The target was an FHA domain-containing protein from Pseudomonadota, possibly represented here by a single domain. Its binding site consisted of loops rich in aspartate and other polar residues, together with parts of the adjoining strands.

Target sequence: MAILAQLVDDVVVSKFDLKPGQLTIGRHPDNDVMIDDISVSGHHAVIEVVSSKYLDGALEFFIVDKGSKNGTFINEQSVNERERLVDGDVVRLAWNKFKLIDDGGNQLASTAHVLQ

Starting antibody Fv: VH: QVQLVQSGAEVKKPGASVKVSCKASGYTSTKSTDNWVRQAPGQGLEWMGWINADLGKADYAQKVQGRVTMTADTSTSTAYMDLRSLRSDDTAVYYCARTDYDDDTYLMPVWGQGTTVTVSS VL: DIVMTQTPLSLSVTPGQPASISCKSSQSLYAKSGYTYLYWYLQKPGQPPQLLIYEVSKRFSGVPDRFSGSGSGTDFTLKISRVEAEDVGIYYCMQIQNRLRTFGQGTKVEIK

Computed backbone of the complex, before any changes:
Amino acid sequence: MAILAQLVDDVVVSKFDLKPGQLTIGRHPDNDVMIDDISVSGHHAVIEVVSSKYLDGALEFFIVDKGSKNGTFINEQSVNERERLVDGDVVRLAWNKFKLIDDGGNQLASTAHVLQ
Amino acid sequence: QVQLVQSGAEVKKPGASVKVSCKASGYTSTKSTDNWVRQAPGQGLEWMGWINADLGKADYAQKVQGRVTMTADTSTSTAYMDLRSLRSDDTAVYYCARTDYDDDTYLMPVWGQGTTVTVSS
Amino acid sequence: DIVMTQTPLSLSVTPGQPASISCKSSQSLYAKSGYTYLYWYLQKPGQPPQLLIYEVSKRFSGVPDRFSGSGSGTDFTLKISRVEAEDVGIYYCMQIQNRLRTFGQGTKVEIK
């Protein structure tokens, strides 16, 4: 299971499921994640979720900045166009923080224990 | 000046499907969402759903969920609404409406002329 | 789902007199950013709807200043300061929240 967790003062206030495809993030109401903040661009960023070819049931994540005014960051490092995300990464859109939580690999490992 | 031109009137039997097209002519924004809204005779406006081809996203109103598919062809600037398993209460004028947006505004100013779909046995 | 309730559903107005139409949402549409997605449309007889007001109170290009929108939270109002013959038709409020759109039932405006 993978989610994008929205953080306010390091406390999770919202969770968004990450399924294969695209999760759109921005101020406009057509985004999957709508941020009610003037500093966030209308279509600010997209998280791409891709099924792994190499590990069954695993997901790969990428963040794409869509030309935002105030930037997209991973662990406080600026995203130019497209960057890989991994479990535990903190994503910031303008001043709005999110955390990627992907326990799918751990669940797959747990499933392997059951199968023994 | 942007115009939305819809396909012509359709007469269908219950159980059939209908596919309505909506073509943008003139300049169009690269950032747009196409909405579908219908109006039964003597009734109000009912939103059916939207499609954004650039983002590959669509959402449908609960009432038509499972019976409708909205698609778009960006190379021809044409949106489509496919409504299946037609019933007599699907008789309506079907409008496409384009939401043009930039960073500061979000509007739905441009509407097609409407397509009359009549479902009768 | 947000329900938009318009009152009145029908209005008969003497030319040159004001008209006022209320739209009430079942949930607050308040936004800290100031981007409350609340719209007013006019559908003249035999025509598709046309946009009058966006974001509660902003007049769309070419809309006469006799049309004004106001409100916040759950209560919104469209006012026509002097109704003219060309204003006849059905007025709809519409909102966008969580990617979903909801229209009010419509208010038919007629000239006496």
């Amino acid at each position: 299971m993978a989610i994008l967790a929205q953080l306010v003062d390091d406390v999770v206030v919202s969770k968004f499921d990450l399924k294969p495809g695209q999760l759109t993030i921005g101020r406009h109401p057509d985004n999957d994640v709508m941020i009610d903040d003037i500093s966030v661009s209308g279509h600010h960023a997209v998280i791409e979720v891709v099924s792994s070819k190499y590990l069954d049931g695993a997901l790969e994540f990428f963040i794409v900045d869509k030309g935002s005014k105030n930037g997209t960051f991973i662990n406080e490092q600026s995203v130019n166009e497209r960057e890989r995300l991994v479990d535990g990464d903190v994503v910031r859109l303008a001043w709005n923080k999110f955390k990627l939580i992907d326990d799918g690999g751990n669940q797959l490992a747990s499933t392997a224990h059951v199968l023994q | 000046q942007v115009q939305l031109v819809q396909s012509g009137a359709e007469v269908k039997k219950p159980g059939a499907s209908v596919k309505v097209s909506c073509k943008a002519s003139g300049y169009t924004s690269t950032k747009s969402t196409d909405n579908w809204v219908r109006q039964a005779p003597g009734q109000g406006l009912e939103w059916m759903g939207w499609i954004n081809a650039d983002l590959g996203k669509a959402d449908y109103a609960q009432k038509v969920q499972g019976r409708v598919t909205m698609t778009a062809d960006t190379s021809t600037s044409t949106a489509y609404m496919d409504l299946r398993s037609l019933r007599s209460d699907d008789t309506a004028v079907y409008y496409c409406a384009r939401t043009d947006y930039d960073d500061d505004t979000y509007l739905m100013p441009v509407w097609g002329q409407g397509t009359t779909v009549t479902v009768s046995s | 789902d947000i329900v938009m309730t318009q009152t009145p559903l029908s209005l008969s107005v003497t030319p040159g007199q004001p008209a006022s139409i209320s739209c009430k949402s079942s949930q607050s549409l308040y936004a800290k950013s100031g981007y409350t997605y609340l719209y007013w449309y006019l559908q003249k007889p035999g025509q598709p709807p046309q946009l009058l007001i966006y974001e509660v109170s902003k007049r769309f290009s070419g809309v006469p200043d006799r049309f004004s929108g106001s409100g916040s939270g759950t209560d919104f109002t469209l006012k026509i300061s002097r109704v003219e013959a060309e204003d006849v038709g059905i007025y709809y409020c519409m909102q966008i929240q969580n990617r979903l759109r909801t229209f009010g039932q419509g208010t038919k405006v007629e000239i006496k």

Residues are numbered sequentially along each chain, not by an antibody scheme. All structures and binding effects were computed, and experiments might show something different. Each variant was compared with the parent sequence, meaning the best design up to that point.

Light-chain Tyr35Gly removed a CDR-L1 ring that lay against target Arg27 and Ile38. Once it was introduced, the antibody became a weaker binder in the prediction, and the parent sequence was kept. The complex could not be modelled reliably, but glycine probably gave up that packing and made the loop more flexible.

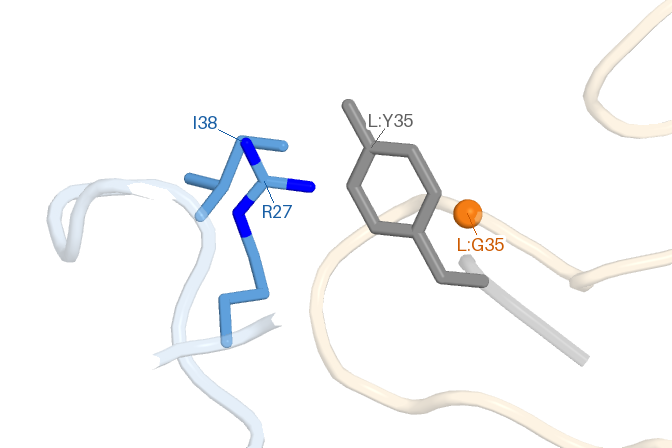
Light-chain Tyr35Gly is shown with target Arg27 and Ile38, with the old side chain in gray, the new residue in orange and the target in blue. In every panel, a dashed line is a polar contact in that particular model; a bond that most other predictions lack is treated as absent in the text.

Heavy-chain Asp103Met and Thr105Ser were combined in CDR-H3. The aspartate had formed a salt bridge with target Lys69 and contacted Arg27, Ser41 and Gly42, while the threonine only grazed target His28. The pair made predicted binding no different and was not retained. Neither new residue held a steady contact, but a new salt bridge between heavy-chain Asp104 and target Arg27 may have offset the losses.

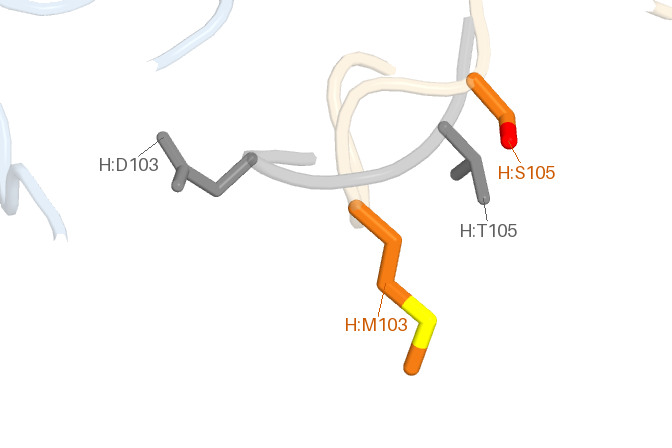
Heavy-chain Asp103Met and Thr105Ser are shown with the old binder laid onto the new pose.

Light-chain Ala31Leu enlarged a CDR-L1 residue that scarcely reached target Asp36. The predicted change in binding was an increase, and the mutation entered the parent sequence. Leucine packed against target Met34 and Asp36, suggesting that its longer nonpolar side chain covered surface that alanine had left exposed.

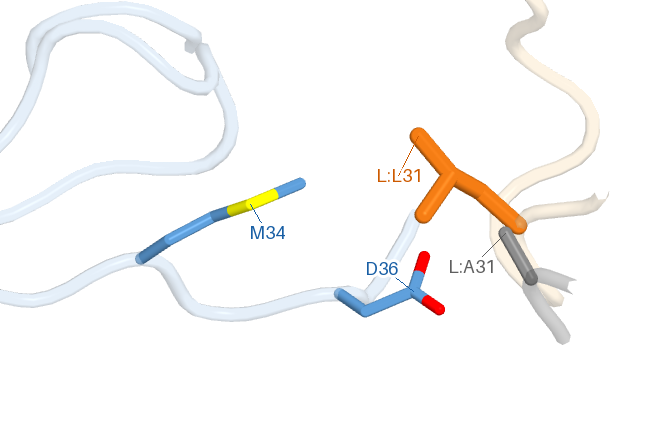
Light-chain Ala31Leu is shown with target Met34 and Asp36.

Light-chain Arg99Lys altered a CDR-L3 residue that shared a backbone hydrogen bond with target Pro29, rested on Asp30 and formed a salt bridge with Asp32. The lysine form was predicted to grip the target more tightly and was carried forward. It preserved those interactions and added packing against target Asp32, while heavy-chain Asp54 gained a salt bridge with target Lys66. The smaller charged group may have fitted this acidic loop more closely.

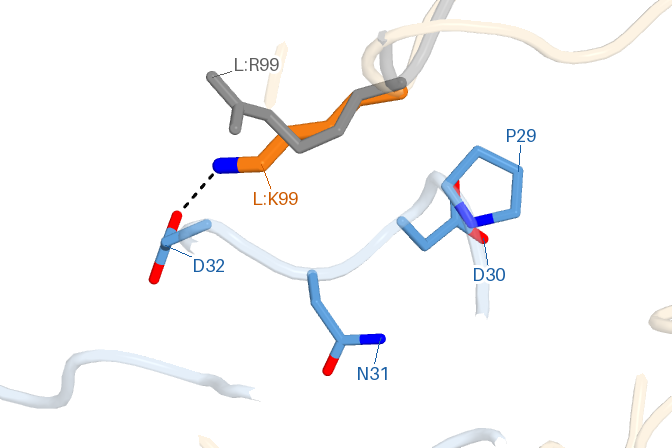
Light-chain Arg99Lys is shown with target Pro29, Asp30, Asn31 and Asp32.

Heavy-chain Asp54Glu lengthened the CDR-H2 side chain that now paired with target Lys66. With this mutation, the modelled antibody bound neither more tightly nor more weakly, so the parent sequence stood. Glutamate made the same salt bridge, and either acid apparently could reach the flexible lysine.

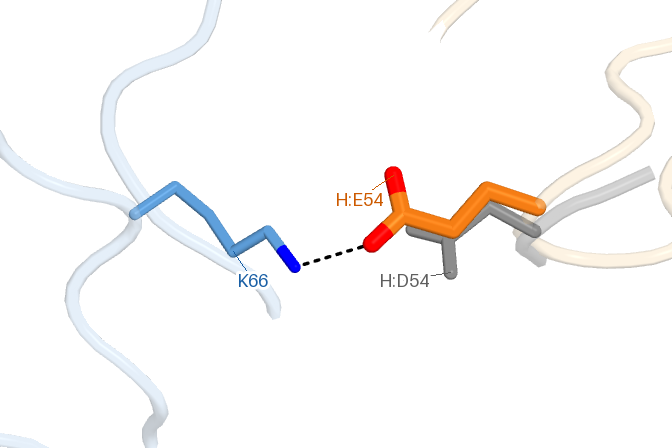
Heavy-chain Asp54Glu is shown with target Lys66.

Light-chain Ile96Lys placed a charge in CDR-L3 where isoleucine had sat against target His28 and Pro29. It made predicted binding much weaker and was discarded. No dependable binding arrangement emerged. A likely explanation is that lysine replaced a compact nonpolar contact with a charge that was costly to shield from water.

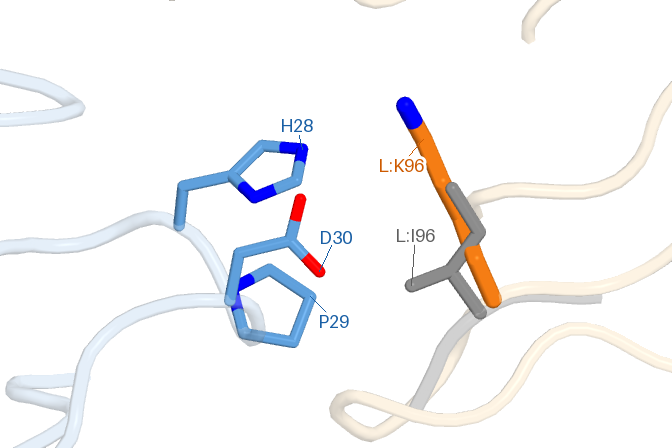
Light-chain Ile96Lys is shown with target His28, Pro29 and Asp30.

Heavy-chain Leu55Tyr put an aromatic ring at a CDR-H2 position that touched target Gln22. The computed change in binding was essentially nil, and the parent sequence kept leucine. Tyrosine spread across target Gln22, Thr24 and Val46 and formed a hydrogen bond with Lys66. These broader contacts did not explain the unchanged result.

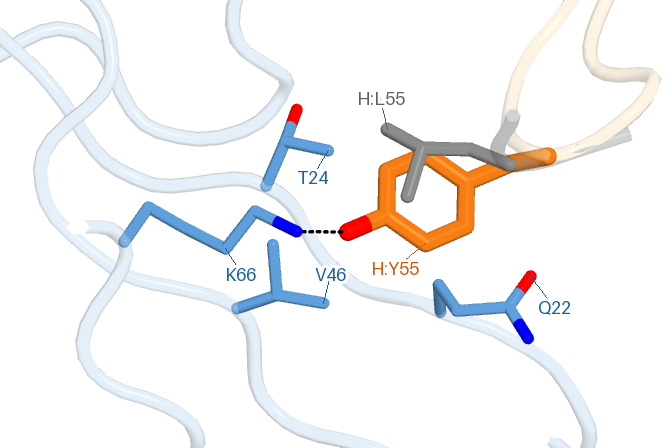
Heavy-chain Leu55Tyr is shown with target Gln22, Thr24, Val46 and Lys66.

Light-chain Ser33Asn replaced a CDR-L1 serine that nestled among target Arg27, Asp36 and Asp37, hydrogen bonding to Asp36 through both backbone and side chain. The asparagine form was predicted to hold the target far less tightly and was dropped. The backbone bond survived, but the side-chain bond and the contact with target Arg27 did not. The short hydroxyl probably met the aspartate in a geometry that the larger amide could not reproduce.

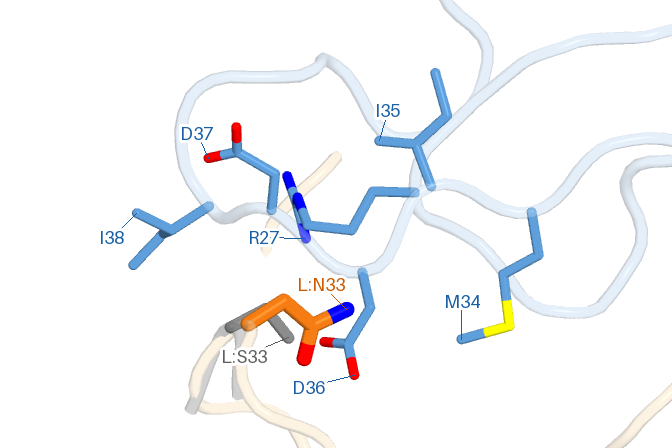
Light-chain Ser33Asn is shown with target Arg27 and the stretch from Met34 to Ile38.

Heavy-chain Leu55Thr shortened the side chain lying against target Gln22. Once threonine was introduced, the antibody became a weaker predicted binder, and the parent sequence was unchanged. The contact with target Gln22 persisted, so the cause was unclear, although the smaller, more polar residue may have buried less nonpolar surface.

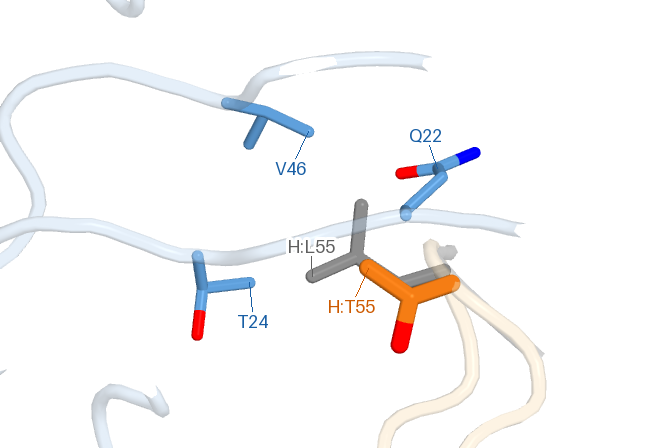
Heavy-chain Leu55Thr is shown with target Gln22, Thr24 and Val46.

Light-chain Lys32Arg and Lys99Gln were made together. The first lysine had packed against target Asp36 and bonded to it through the backbone, and the second had formed a salt bridge with target Asp32. The mutations made computed binding weaker and were not kept. Arginine retained only the backbone bond, while glutamine stayed on the target loop from Pro29 to Asp32 but offered neutral hydrogen bonds in place of the salt bridge. Loss of that charge pair was a plausible cause, though this variant did not separate the two mutations.

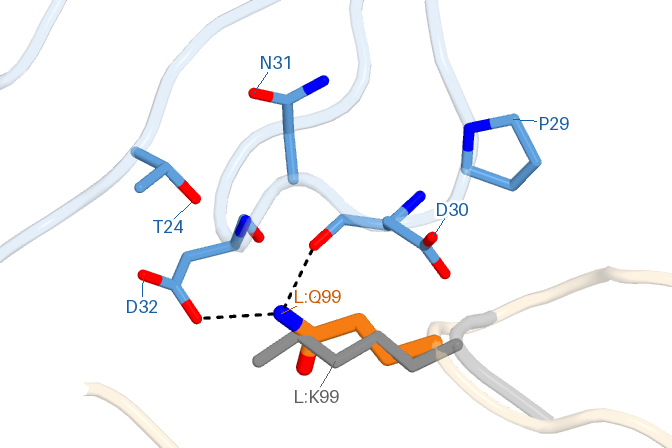
Light-chain Lys99Gln is shown with target Thr24, Pro29, Asp30, Asn31 and Asp32.

Light-chain Lys32Pro and Lys99Arg changed the same two lysines, the partners of target Asp36 and Asp32. The predicted effect on binding was a large decrease, and both lysines stayed in the parent sequence. Proline lost the backbone bond and hardly reached target Asp36, while arginine kept its salt bridge to target Asp32 without packing against it. Arginine had already proved less favorable there, and proline, which has no amide hydrogen and restricts the backbone, probably added a penalty of its own.

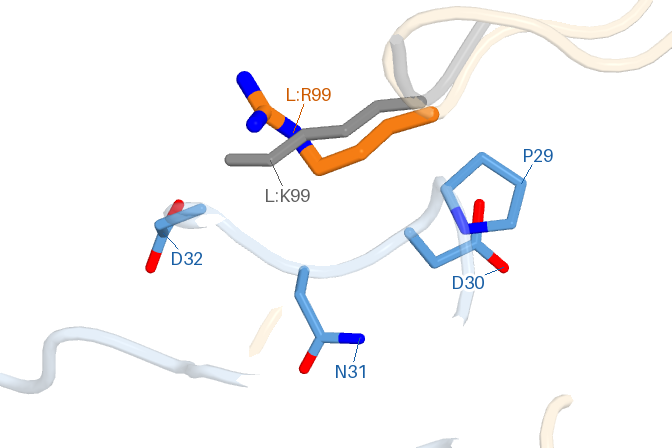
Light-chain Lys99Arg is shown with target Pro29, Asp30, Asn31 and Asp32.

Light-chain Arg101Asp reversed the charge of a CDR-L3 residue that formed a salt bridge with target Asp30. This form gripped the target much less tightly in the model and was rejected. The new aspartate made no lasting contact, and heavy-chain Asp104 lost its salt bridge with target Arg27 as CDR-H3 contacts shifted. The mutation probably turned attraction to the acidic loop into repulsion.

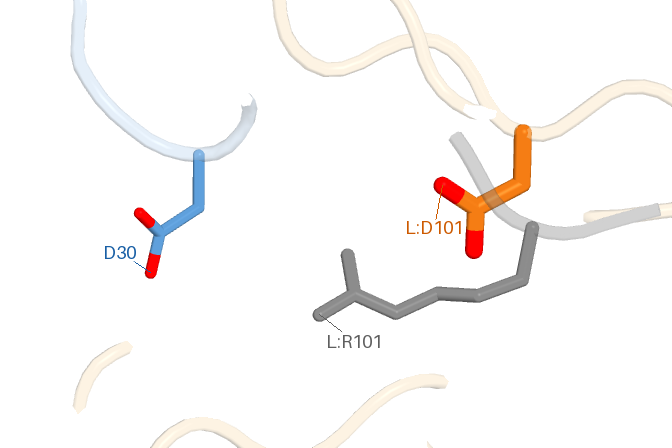
Light-chain Arg101Asp is shown with target Asp30.

Heavy-chain Asp54Glu and Leu55Tyr were next combined, replacing the neighbors that contacted target Lys66 and Gln22, respectively. With both in place, the antibody became a tighter predicted binder and served as the new parent sequence. Glutamate maintained the salt bridge, and tyrosine covered target Gln22, Thr24 and Val46 without bonding to Lys66. Because neither mutation had helped alone, the gain appeared to be cooperative. The longer acid may have held the lysine while allowing the ring to settle.

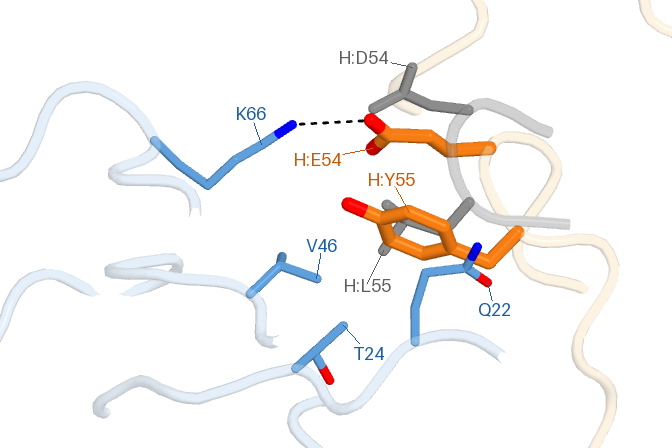
Heavy-chain Asp54Glu and Leu55Tyr are shown with target Gln22, Thr24, Val46 and Lys66.

Heavy-chain Pro109Asp changed a CDR-H3 residue that had no stable contact with the target. It made predicted binding stronger and was adopted. Aspartate also stayed clear of the target, but heavy-chain Tyr55 gained packing and a hydrogen bond with target His43, and heavy-chain Asp104 bonded to that histidine's backbone. The effect was presumably indirect, perhaps because removing proline let the loop adjust.

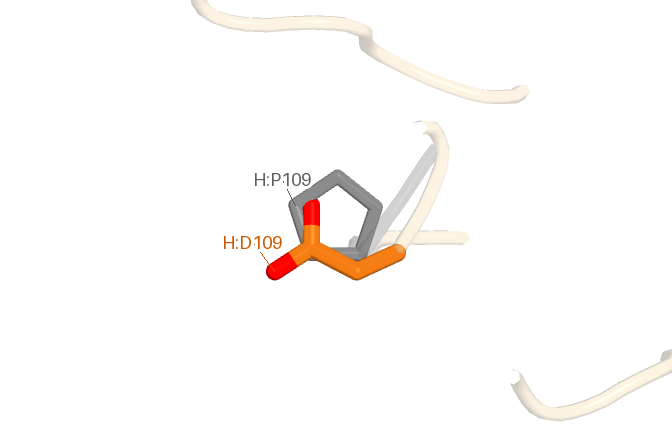
Heavy-chain Pro109Asp is shown with no target residue near enough to be drawn.

Light-chain Lys32Arg was then made alone, at the position beside target Asp36. The predicted change in binding was negligible, and lysine was retained. Arginine lost the packing but kept the backbone hydrogen bond, suggesting that the backbone mattered more here. Although the parent sequence had since changed, this pointed to light-chain Lys99Gln as the likelier cause of their earlier joint loss.

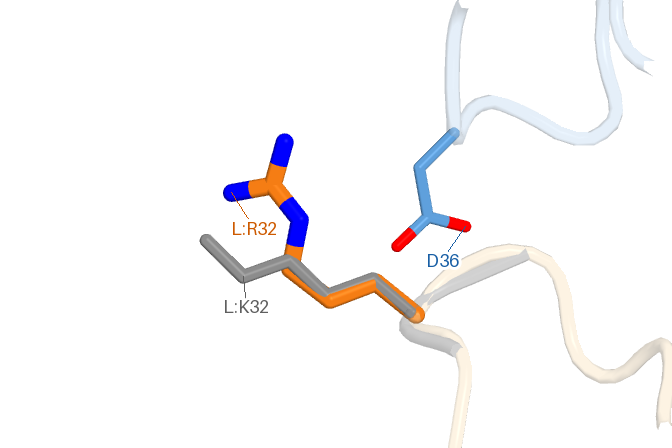
Light-chain Lys32Arg is shown with target Asp36.

Light-chain Tyr37Glu and Lys99Asn replaced a CDR-L1 ring resting on target His28 and Pro29 and the lysine paired with target Asp32. This form was expected to hold the target far less tightly and was set aside. Its placement on the target was too uncertain to assign contacts. Lost ring packing, a lost salt bridge and added negative charge near an acidic loop could all have contributed.

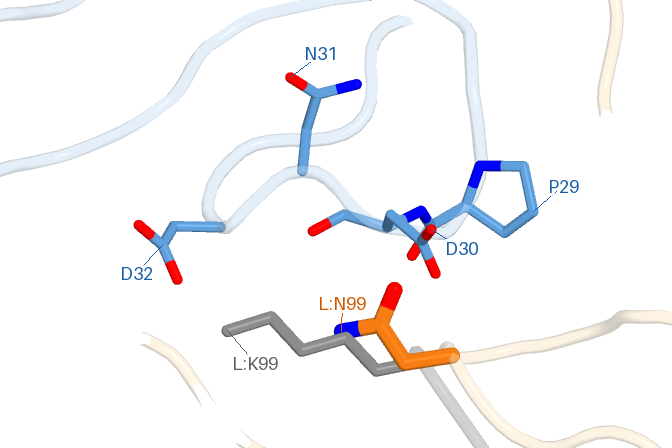
Light-chain Lys99Asn is shown with target Pro29, Asp30, Asn31 and Asp32.

Heavy-chain Tyr55Leu restored leucine where tyrosine had spanned target Gln22, Thr24, His43 and Val46. After this reversion, the antibody became a weaker binder in the prediction, so tyrosine stayed. Leucine reached only target Gln22, and the hydrogen bonds from heavy-chain positions 55 and 104 to target His43 disappeared. The ring's value apparently depended on its surroundings, since it had offered no advantage before heavy-chain Glu54 and Asp109 were present.

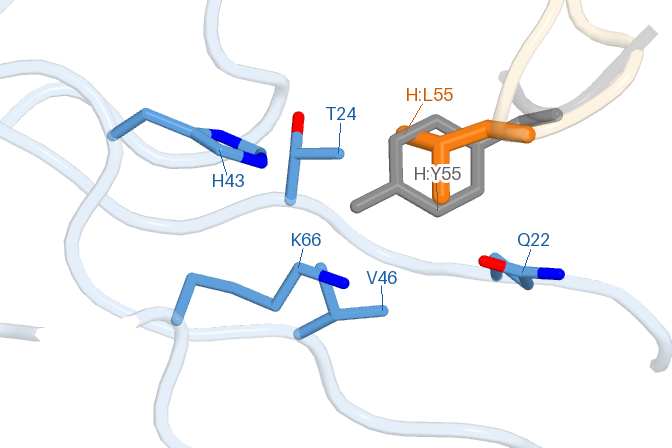
Heavy-chain Tyr55Leu is shown with target Gln22, Thr24, His43, Val46 and Lys66.

The best design carried light-chain Ala31Leu and Arg99Lys with heavy-chain Asp54Glu, Leu55Tyr and Pro109Asp. Its predicted binding was far better than that of the starting antibody, and its interface was modelled with confidence.

Final sequence: VH: QVQLVQSGAEVKKPGASVKVSCKASGYTSTKSTDNWVRQAPGQGLEWMGWINAEYGKADYAQKVQGRVTMTADTSTSTAYMDLRSLRSDDTAVYYCARTDYDDDTYLMDVWGQGTTVTVSS VL: DIVMTQTPLSLSVTPGQPASISCKSSQSLYLKSGYTYLYWYLQKPGQPPQLLIYEVSKRFSGVPDRFSGSGSGTDFTLKISRVEAEDVGIYYCMQIQNKLRTFGQGTKVEIK

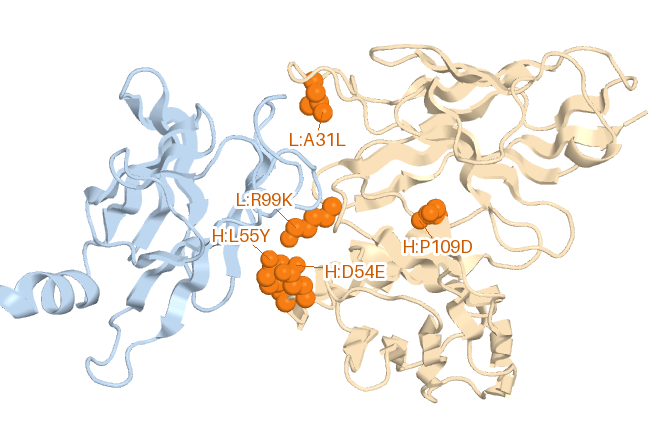
The final complex is shown with the target in pale blue, the binder in pale orange and the side chains that differ from the start as orange spheres.

Overall, the predictions favored positive charge facing the target's acidic loop, with light-chain Lys99 at target Asp32 and light-chain Arg101 at target Asp30. Beside these, they favored uncharged packing from light-chain Ile96, and probably Tyr37, over target His28 and Pro29. In light-chain CDR-L1, the preferred features were Leu31 against target Met34, a hydrogen-bonding backbone at position 32 and a small hydroxyl at position 33 for target Asp36, and Tyr35 against target Arg27. On the heavy chain, they favored Glu54 and Tyr55 together, the acid pairing with target Lys66 and the ring covering the neighboring strands, along with aspartate over proline at position 109.

The predictions argued against lysine at light-chain position 96, charge reversal at 101, asparagine at 33 and loss of the ring at 35, as well as threonine at heavy-chain position 55. With less certainty, because the evidence came from paired mutations, they also disfavored proline at light-chain position 32, an acid at 37 and a neutral side chain at 99.